A lone tryptophan near the N-terminus marks the binding site on H/ACA ribonucleoprotein complex subunit 2 from leotiomyceta. The site also takes in the acidic end of a helix and the protein's hydrophobic C-terminal tail, and the binder is a nanobody. All structures and binding effects here are computed, and none is measured.

Target: MADQSAAWPLADDALQQEILDLVQQCQHYRQLKKGANEATKTLNRGVSELIILAADTNPLSIVLHLPLLSEDKNVPYVYVKSKTALGRACGVSRAVIAASITSNEGSELAGPIRALRDKIERLAI

Starting nanobody: QLQLVESGGGLVQAGGSMRLSCAASRNIVDYRFGWHRQAPGKQRELVAKIGLKRIHYADSVKGRFTISRDNTKNTVYLQMNSLKVEDTAVYYCAAKDLLYPELYWGQGTQVTVSS

Predicted complex (target, then binder):
């Protein structure tokens, strides 16, 4: 099983629902990239606003480079509990272990994305 | 195990300044740090955090407090300026390495701001 103890910070149930709702909206507005490789690319290109990871990724090590890269690129990140739930929010029938919300200043989602980033920045440590 | 020791607290008049230090027992280059505070009867709250590249401040302290780190001295600092009575609290240093589950806390240092 994946080492769940390294999946930090982990959203509580209420925040998780806020995250998943925003992911679904971002998918609709084409402001979402799915998968660890695609998330990595958005970070390296400087277009990522927020990284979402699944804490039940097995093994967790396949996503552990993303917190480190996000810190390097000054991008917030957060774990949700279920890769299956993240997949549904991303609009696919398969599990998704990582997703990236991407920048678009003209989007109606710019405000909601900023508000969620602020909440994630306030998670303990 | 990482041990954290806060120092620099005490009594200060409103409008004054104070610098808190958090000394770590070993090399800190891979750790992110936070300062938290807890006033009597209130929940502990984040004041400021400093990671590898990221700094974040609570809205109540922006512009007045500055967090910094000196990796050569294994120490994290909180410079507090323009202090207010509502800043009175026990201030705790916290640390975490991103890849490991352990979260480390200091014992706290009292800051009292008198009017």
């Amino acid at each position: 099983m994946a080492d769940q103890s390294a999946a930090w910070p982990l959203a509580d149930d209420a925040l998780q629902q806020e995250i998943l709702d925003l992911v679904q909206q971002c998918q609709h507005y084409r402001q979402l990239k799915k998968g660890a490789n695609e998330a990595t690319k958005t970070l390296n290109r400087g277009v990522s606003e927020l990284i979402i990871l699944a804490a039940d990724t097995n093994p967790l090590s396949i996503v552990l480079h993303l917190p480190l890269l996000s810190e390097d690129k000054n991008v917030p990140y957060v774990y949700v509990k279920s890769k299956t739930a993240l997949g549904r929010a991303c609009g696919v029938s398969r599990a998704v272990i990582a997703a990236s919300i991407t920048s678009n200043e003209g989007s109606e989602l710019a405000g909601p994305i900023r508000a969620l980033r602020d909440k994630i920045e306030r998670l303990a440590i | 195990q990482l041990q954290l020791v806060e120092s620099g607290g005490g009594l200060v008049q409103a409008g004054g300044s104070m610098r808190l230090s958090c000394a770590a027992s070993r090399n800190i280059v891979d750790y992110r740090f936070g300062w938290h505070r807890q006033a009597p009867g209130k929940q502990r709250e984040l004041v400021a955090k400093i990671g590898l590249k990221r700094i974040h401040y609570a809205d109540s302290v922006k512009g007045r407090f500055t967090i910094s780190r000196d990796n050569t001295k294994n120490t994290v600092y909180l410079q507090m300026n323009s202090l207010k009575v509502e800043d009175t609290a026990v201030y705790y240093c916290a640390a975490k390495d991103l890849l490991y589950p352990e979260l480390y806390w200091g014992q706290g240092t009292q800051v009292t701001v008198s009017s």

Numbering runs sequentially along each chain, not by an antibody scheme. At the start, CDR2 faces the target's E71, D72 and E121, while CDR3 rests against the target's W8, L68 and I125. Every substitution is in the nanobody.

## Candidate 1

R32→A, L52→R and H56→Y come together. In CDR1, R32 forms a salt bridge with target E71 and a hydrogen bond to Y77; in CDR2, L52 grazes target E71 and H56 lies against E121. Computed binding goes up sharply, and this becomes the running best.

A32 now touches target W8, and Y56 covers target E121 and R122. R52 lies along target L68 and E71, makes a backbone hydrogen bond to E71 and pairs with D72, which loses its salt bridge to nanobody K53. Arginine plausibly suits this partly greasy, partly acidic helix, but the three contributions cannot be separated.

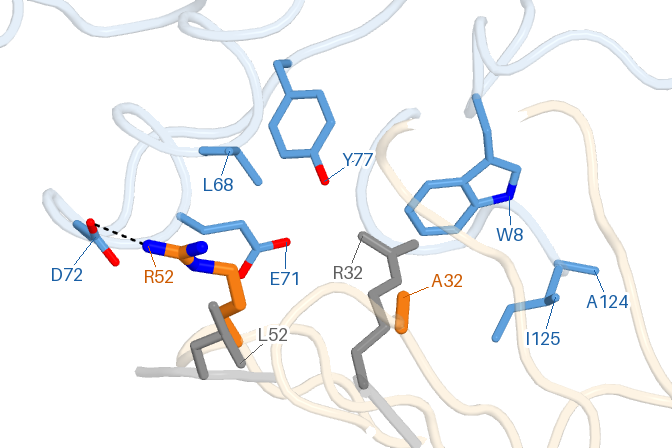
R32→A and L52→R near target W8, L68, E71 and D72, with old side chains gray, new ones orange and target residues blue. In every panel, a dashed line is a polar contact in that particular model; some don't hold up in repeat predictions, and the text doesn't count them.

## Candidate 2

K49→R replaces a CDR2 lysine that hydrogen-bonds to the backbone of target E121 and L123 and touches I125. The candidate ranks far worse. Arginine gains a salt bridge with E121 and reaches W8 and A124, but gives up L123 and I125. Lysine's compact amine probably fits the tail's backbone better than a broad guanidinium.

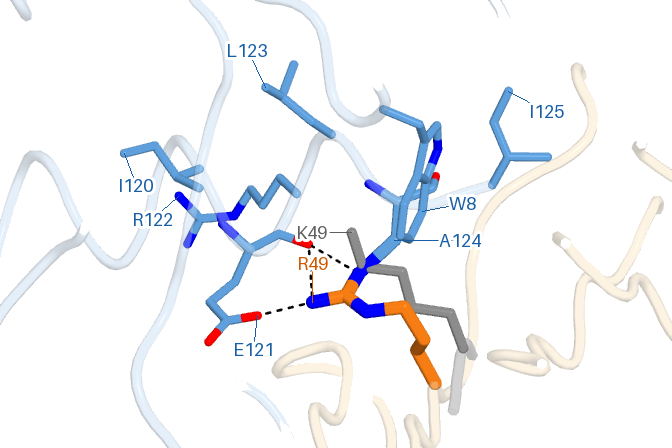
K49→R beside target W8, E121, L123 and I125.

## Candidate 3

In CDR3, P101→R changes a proline resting on target S5. By the model, this design is much less likely to bind. Arginine contacts target A6 and hydrogen-bonds to the W8 backbone, while nanobody R54 loses its hold on the target at V75 and P76 and its backbone bond to E71. Proline may set a loop shape that positions the wider interface.

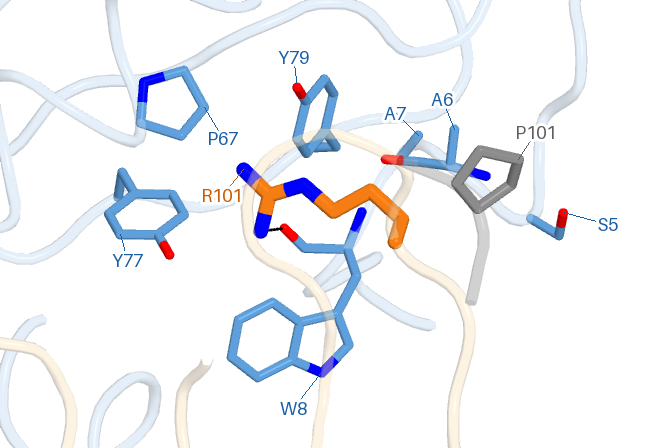
P101→R near target S5, A6 and W8, with the old binder laid onto the new pose.

## Candidate 4

G51→L adds a side chain where CDR2 only brushes target E71. Computed binding goes down. Leucine reaches target W8, E71 and Y77, but nanobody R54 loses packing and a backbone bond at E71, and L98 leaves target L68. The added bulk seems to displace its neighbours.

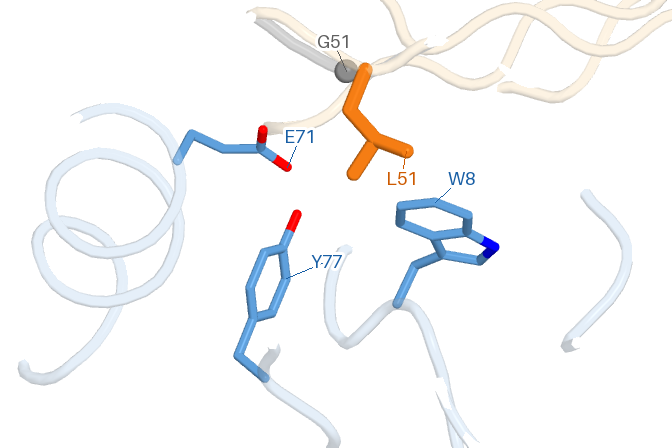
G51→L among target W8, E71 and Y77.

## Candidate 5

R54→I replaces a CDR2 arginine that touches target E71, N74, V75 and P76 and forms a salt bridge with E121. This candidate ranks better and is carried forward. Isoleucine keeps the backbone hydrogen bond to E71 and sits against E71, N74 and Y77. A compact hydrophobic group beside that aromatic ring is apparently worth more than the salt bridge.

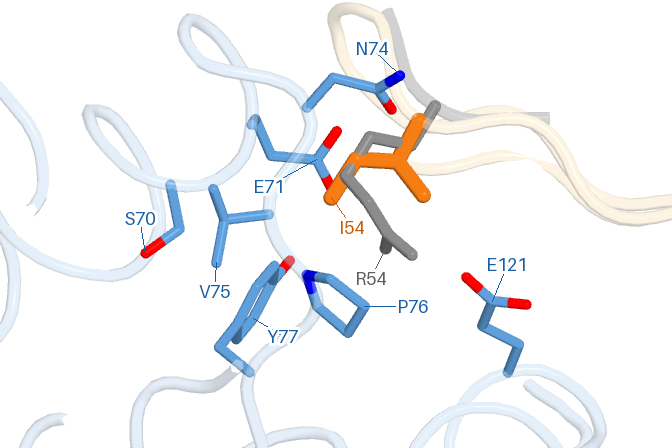
R54→I with target E71, N74, Y77 and E121.

## Candidate 6

K53→S shortens the adjacent lysine, which lies against target D72 and makes a backbone hydrogen bond to E71. The result is expected to be a much weaker binder. Serine adds a bond to the E71 backbone, but the D72 contact goes, and nanobody I54 slips off target Y77. A long, positive side chain likely suits this acidic helix end even without a salt bridge.

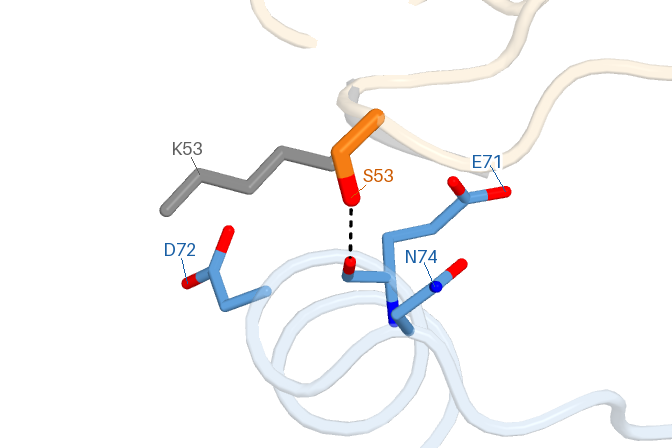
K53→S beside target E71, D72 and N74.

## Candidate 7

L98→Y alters a CDR3 leucine that touches both target W8 and L68. Computed binding falls steeply. Tyrosine keeps L68 and hydrogen-bonds to target E71, but leaves W8, and nanobody K53 loses its backbone bond to E71. The new polar contact probably cannot repay the loss of leucine's hydrophobic fit.

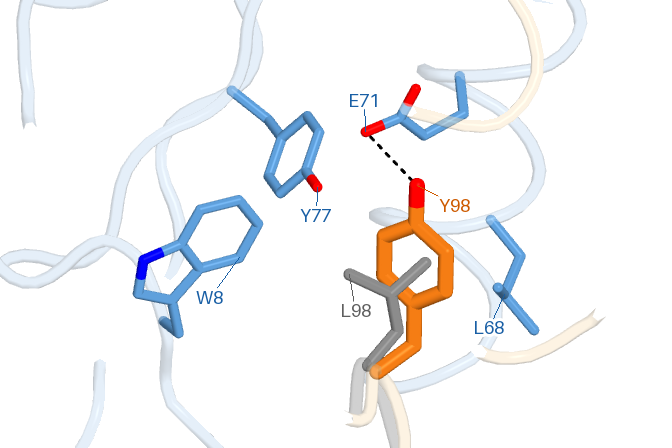
L98→Y among target W8, L68 and E71.

## Candidate 8

G34→N, R52→P and P101→N span all three CDRs. G34 skims target I125, R52 engages target L68, E71 and D72, and P101 meets target S5. The combination ranks far worse. The model cannot place it reliably, so new contacts are unknown. Proline at 52 could not keep the salt bridge, though any of the three may contribute.

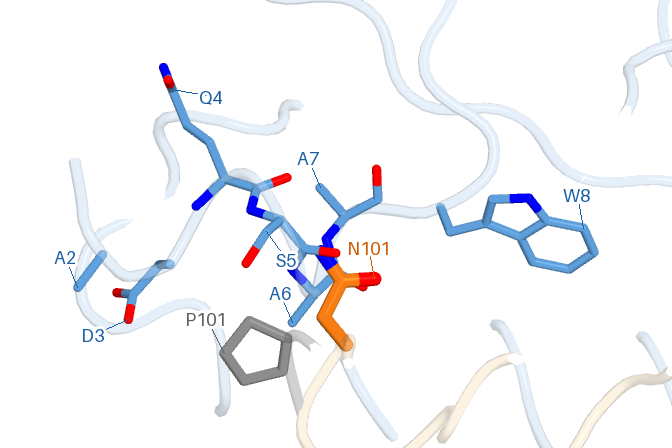
P101→N near target Q4, S5 and W8, with the variant laid onto the earlier design's pose.

## Candidate 9

I54→R comes with K96→W and L103→V in CDR3. I54 contacts target E71, N74 and Y77; K96 lies on target W8 and hydrogen-bonds to the S5 backbone; L103 hardly reaches target I125. Binding becomes far less likely, by the model, and no dependable pose emerges. Restoring arginine undoes an earlier gain, but its share of this loss is unclear.

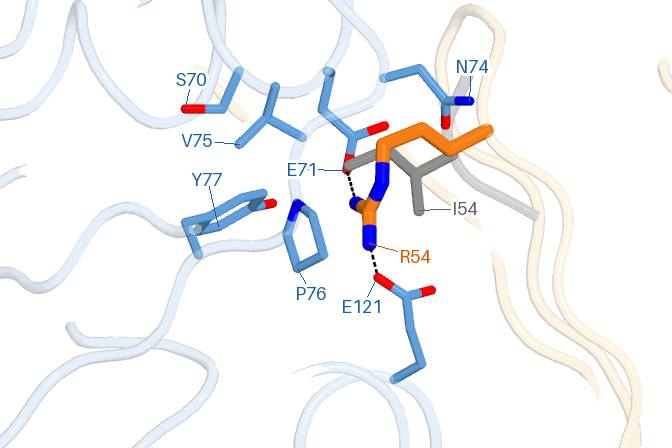
I54→R with target E71, N74 and Y77.

## Candidate 10

K96→L changes only the lysine that contacts target W8 and S5. It ranks far worse, with no trustworthy bound structure. Leucine is hydrophobic but has no side-chain hydrogen-bond donor, which suggests that the position needs both lysine's aliphatic stem and its amine.

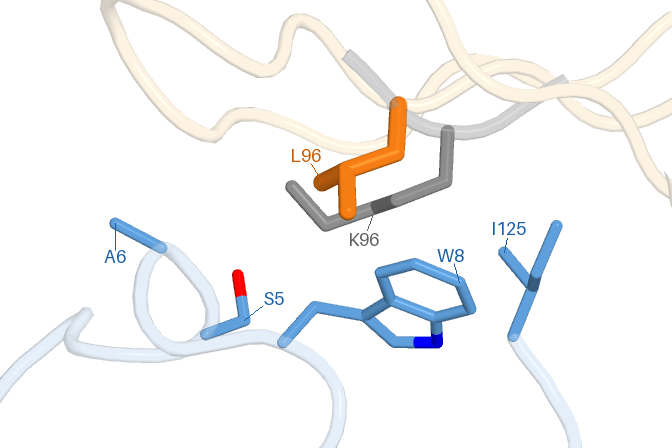
K96→L near target S5, W8 and I125.

## Candidate 11

K53→Y puts an aromatic ring in place of the lysine lying against target D72. Computed binding drops a long way, and the nanobody's placement is uncertain. Tyrosine and serine differ greatly in size yet fare alike, so the missing charge or flexibility is the likelier cause.

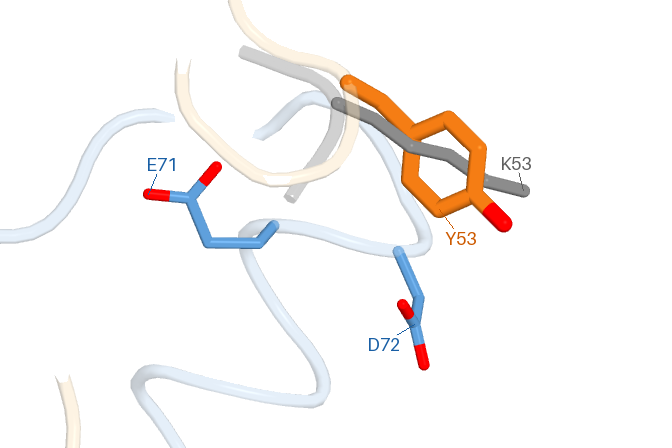
K53→Y beside target E71 and D72.

## Candidate 12

P101→V exchanges the proline on target S5 for a residue of similar size. A much weaker binder is expected, and the model settles on no clear pose. Taken with the arginine result, this points to proline's backbone constraint more than its bulk.

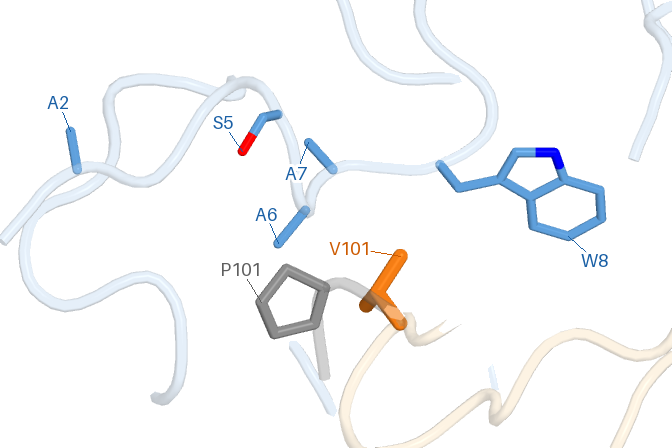
P101→V near target S5, A6 and W8.

## Candidate 13

D30→V, R52→G and K96→M are combined. D30 in CDR1 grazes target L68, R52 engages target L68, E71 and D72, and K96 contacts target S5 and W8. The design ranks far below the running best.

V30 now rests on L68 and M96 keeps W8, but the S5 hydrogen bond is gone, and G52 retains only its backbone bond to E71. Framework D59 also loses its salt bridge with target R122. The lost polar contacts plausibly outweigh the added packing, though no single substitution can be blamed.

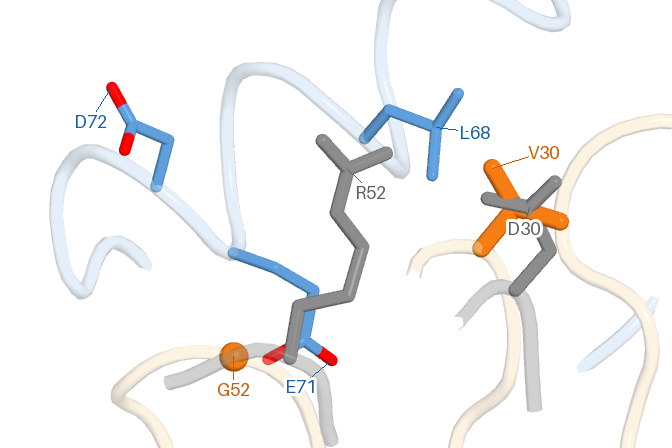
R52→G and D30→V with target L68, E71 and D72.

## Candidate 14

Y100→S trims a CDR3 tyrosine that scarcely touches target A6. Computed binding goes up, making this the running best. Serine only skims target S5 and A6, so the contacts do not explain the gain. A small polar residue may simply be easier to accommodate at the rim.

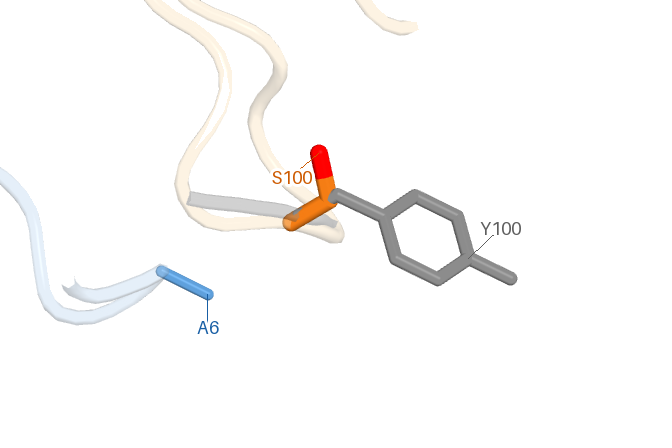
Y100→S beside target A6.

## Candidate 15

A94→F, K96→Y and L98→M all fall in CDR3. A94 touches target I125, K96 meets target S5 and W8, and L98 spans target W8 and L68. The model finds this design much less likely to bind and gives no reliable pose. Two new rings may crowd the interface, but their effects are not isolated.

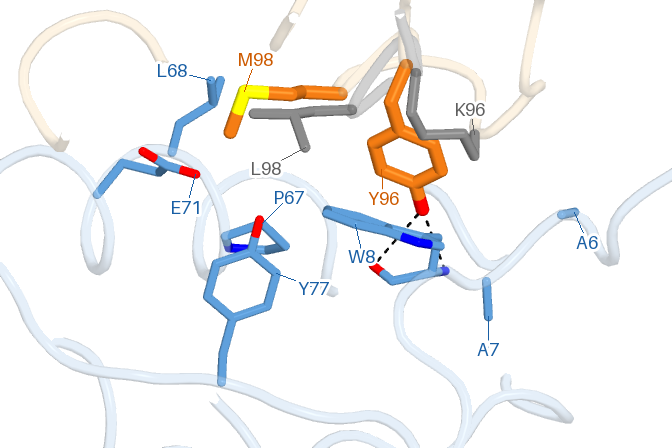
L98→M and K96→Y near target W8, L68 and E71.

## Candidate 16

G34→Q, R52→L and K96→A replace the glycine near target I125, the arginine paired with target D72 and the lysine on target W8. Computed binding goes down heavily, leaving no credible structure to inspect. Removing two interacting positive side chains is a reasonable explanation, although added bulk at 34 could also matter.

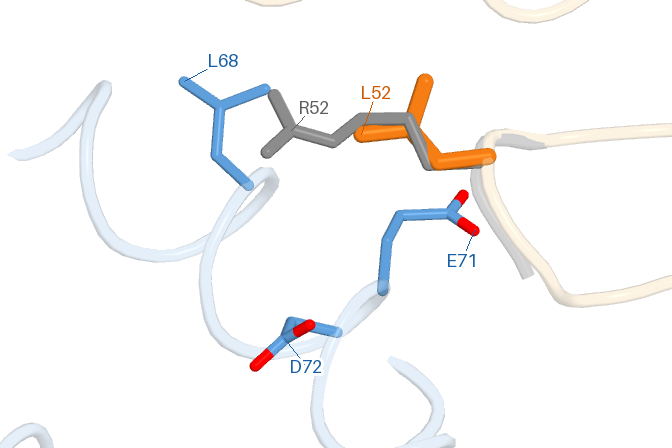
R52→L with target L68, E71 and D72.

## Candidate 17

D30→I changes only the aspartate at the edge of target L68. The candidate ranks worse. Isoleucine finds no lasting target contact, and nanobody H36 and A94 both come away from target I125. This hints at a shift in seating, though the local contacts do not show why.

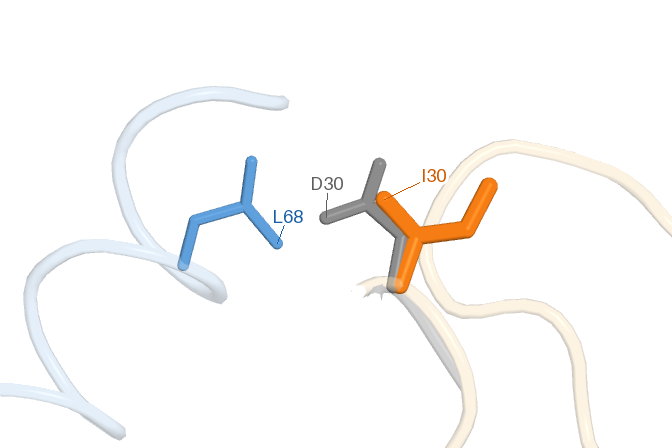
D30→I near target L68.

## What the target wants

Candidate 14 is the overall best and ranks far better than the start, with a confidently predicted interface. It carries R32→A, L52→R, R54→I, H56→Y and Y100→S.

Final nanobody: QLQLVESGGGLVQAGGSMRLSCAASRNIVDYAFGWHRQAPGKQRELVAKIGRKIIYYADSVKGRFTISRDNTKNTVYLQMNSLKVEDTAVYYCAAKDLLSPELYWGQGTQVTVSS

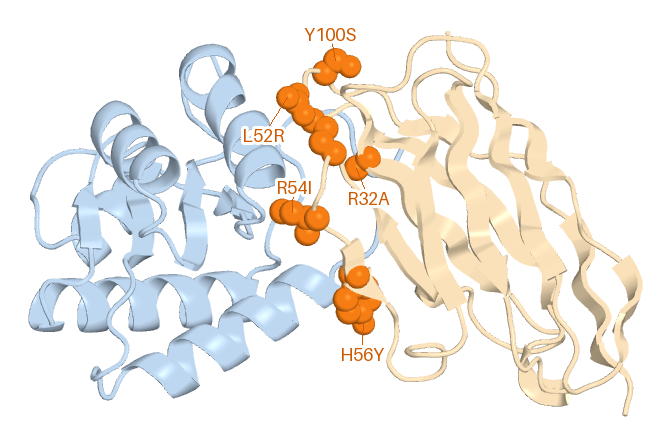
The whole final complex, with the target pale blue, the binder pale orange and side chains that differ from the start as orange spheres.

At the target's acidic helix end, E71 and D72, the predictions favor long, positive side chains at nanobody positions 52 and 53, followed by isoleucine at 54 against target Y77. All three make backbone hydrogen bonds to E71. A small residue at 32 and tyrosine at 56 also belong to the preferred design, although they and R52 are supported only as a group.

Around target W8, the model prefers lysine at nanobody position 96, leucine at 98 and proline at 101, with serine over tyrosine at 100. Nanobody L98 and L99 together cover target L68. At the target's C-terminus, it favors lysine at 49 for hydrogen bonds to the backbone, while nanobody H36, L46 and A94 cover target A124 and I125, and D59 pairs with target R122.

The predictions argue against bulk at 51, tyrosine at 98, isoleucine at 30 and even the conservative change to arginine at 49. Several of these add contacts while disturbing existing ones, so a new contact should always be weighed against what it displaces.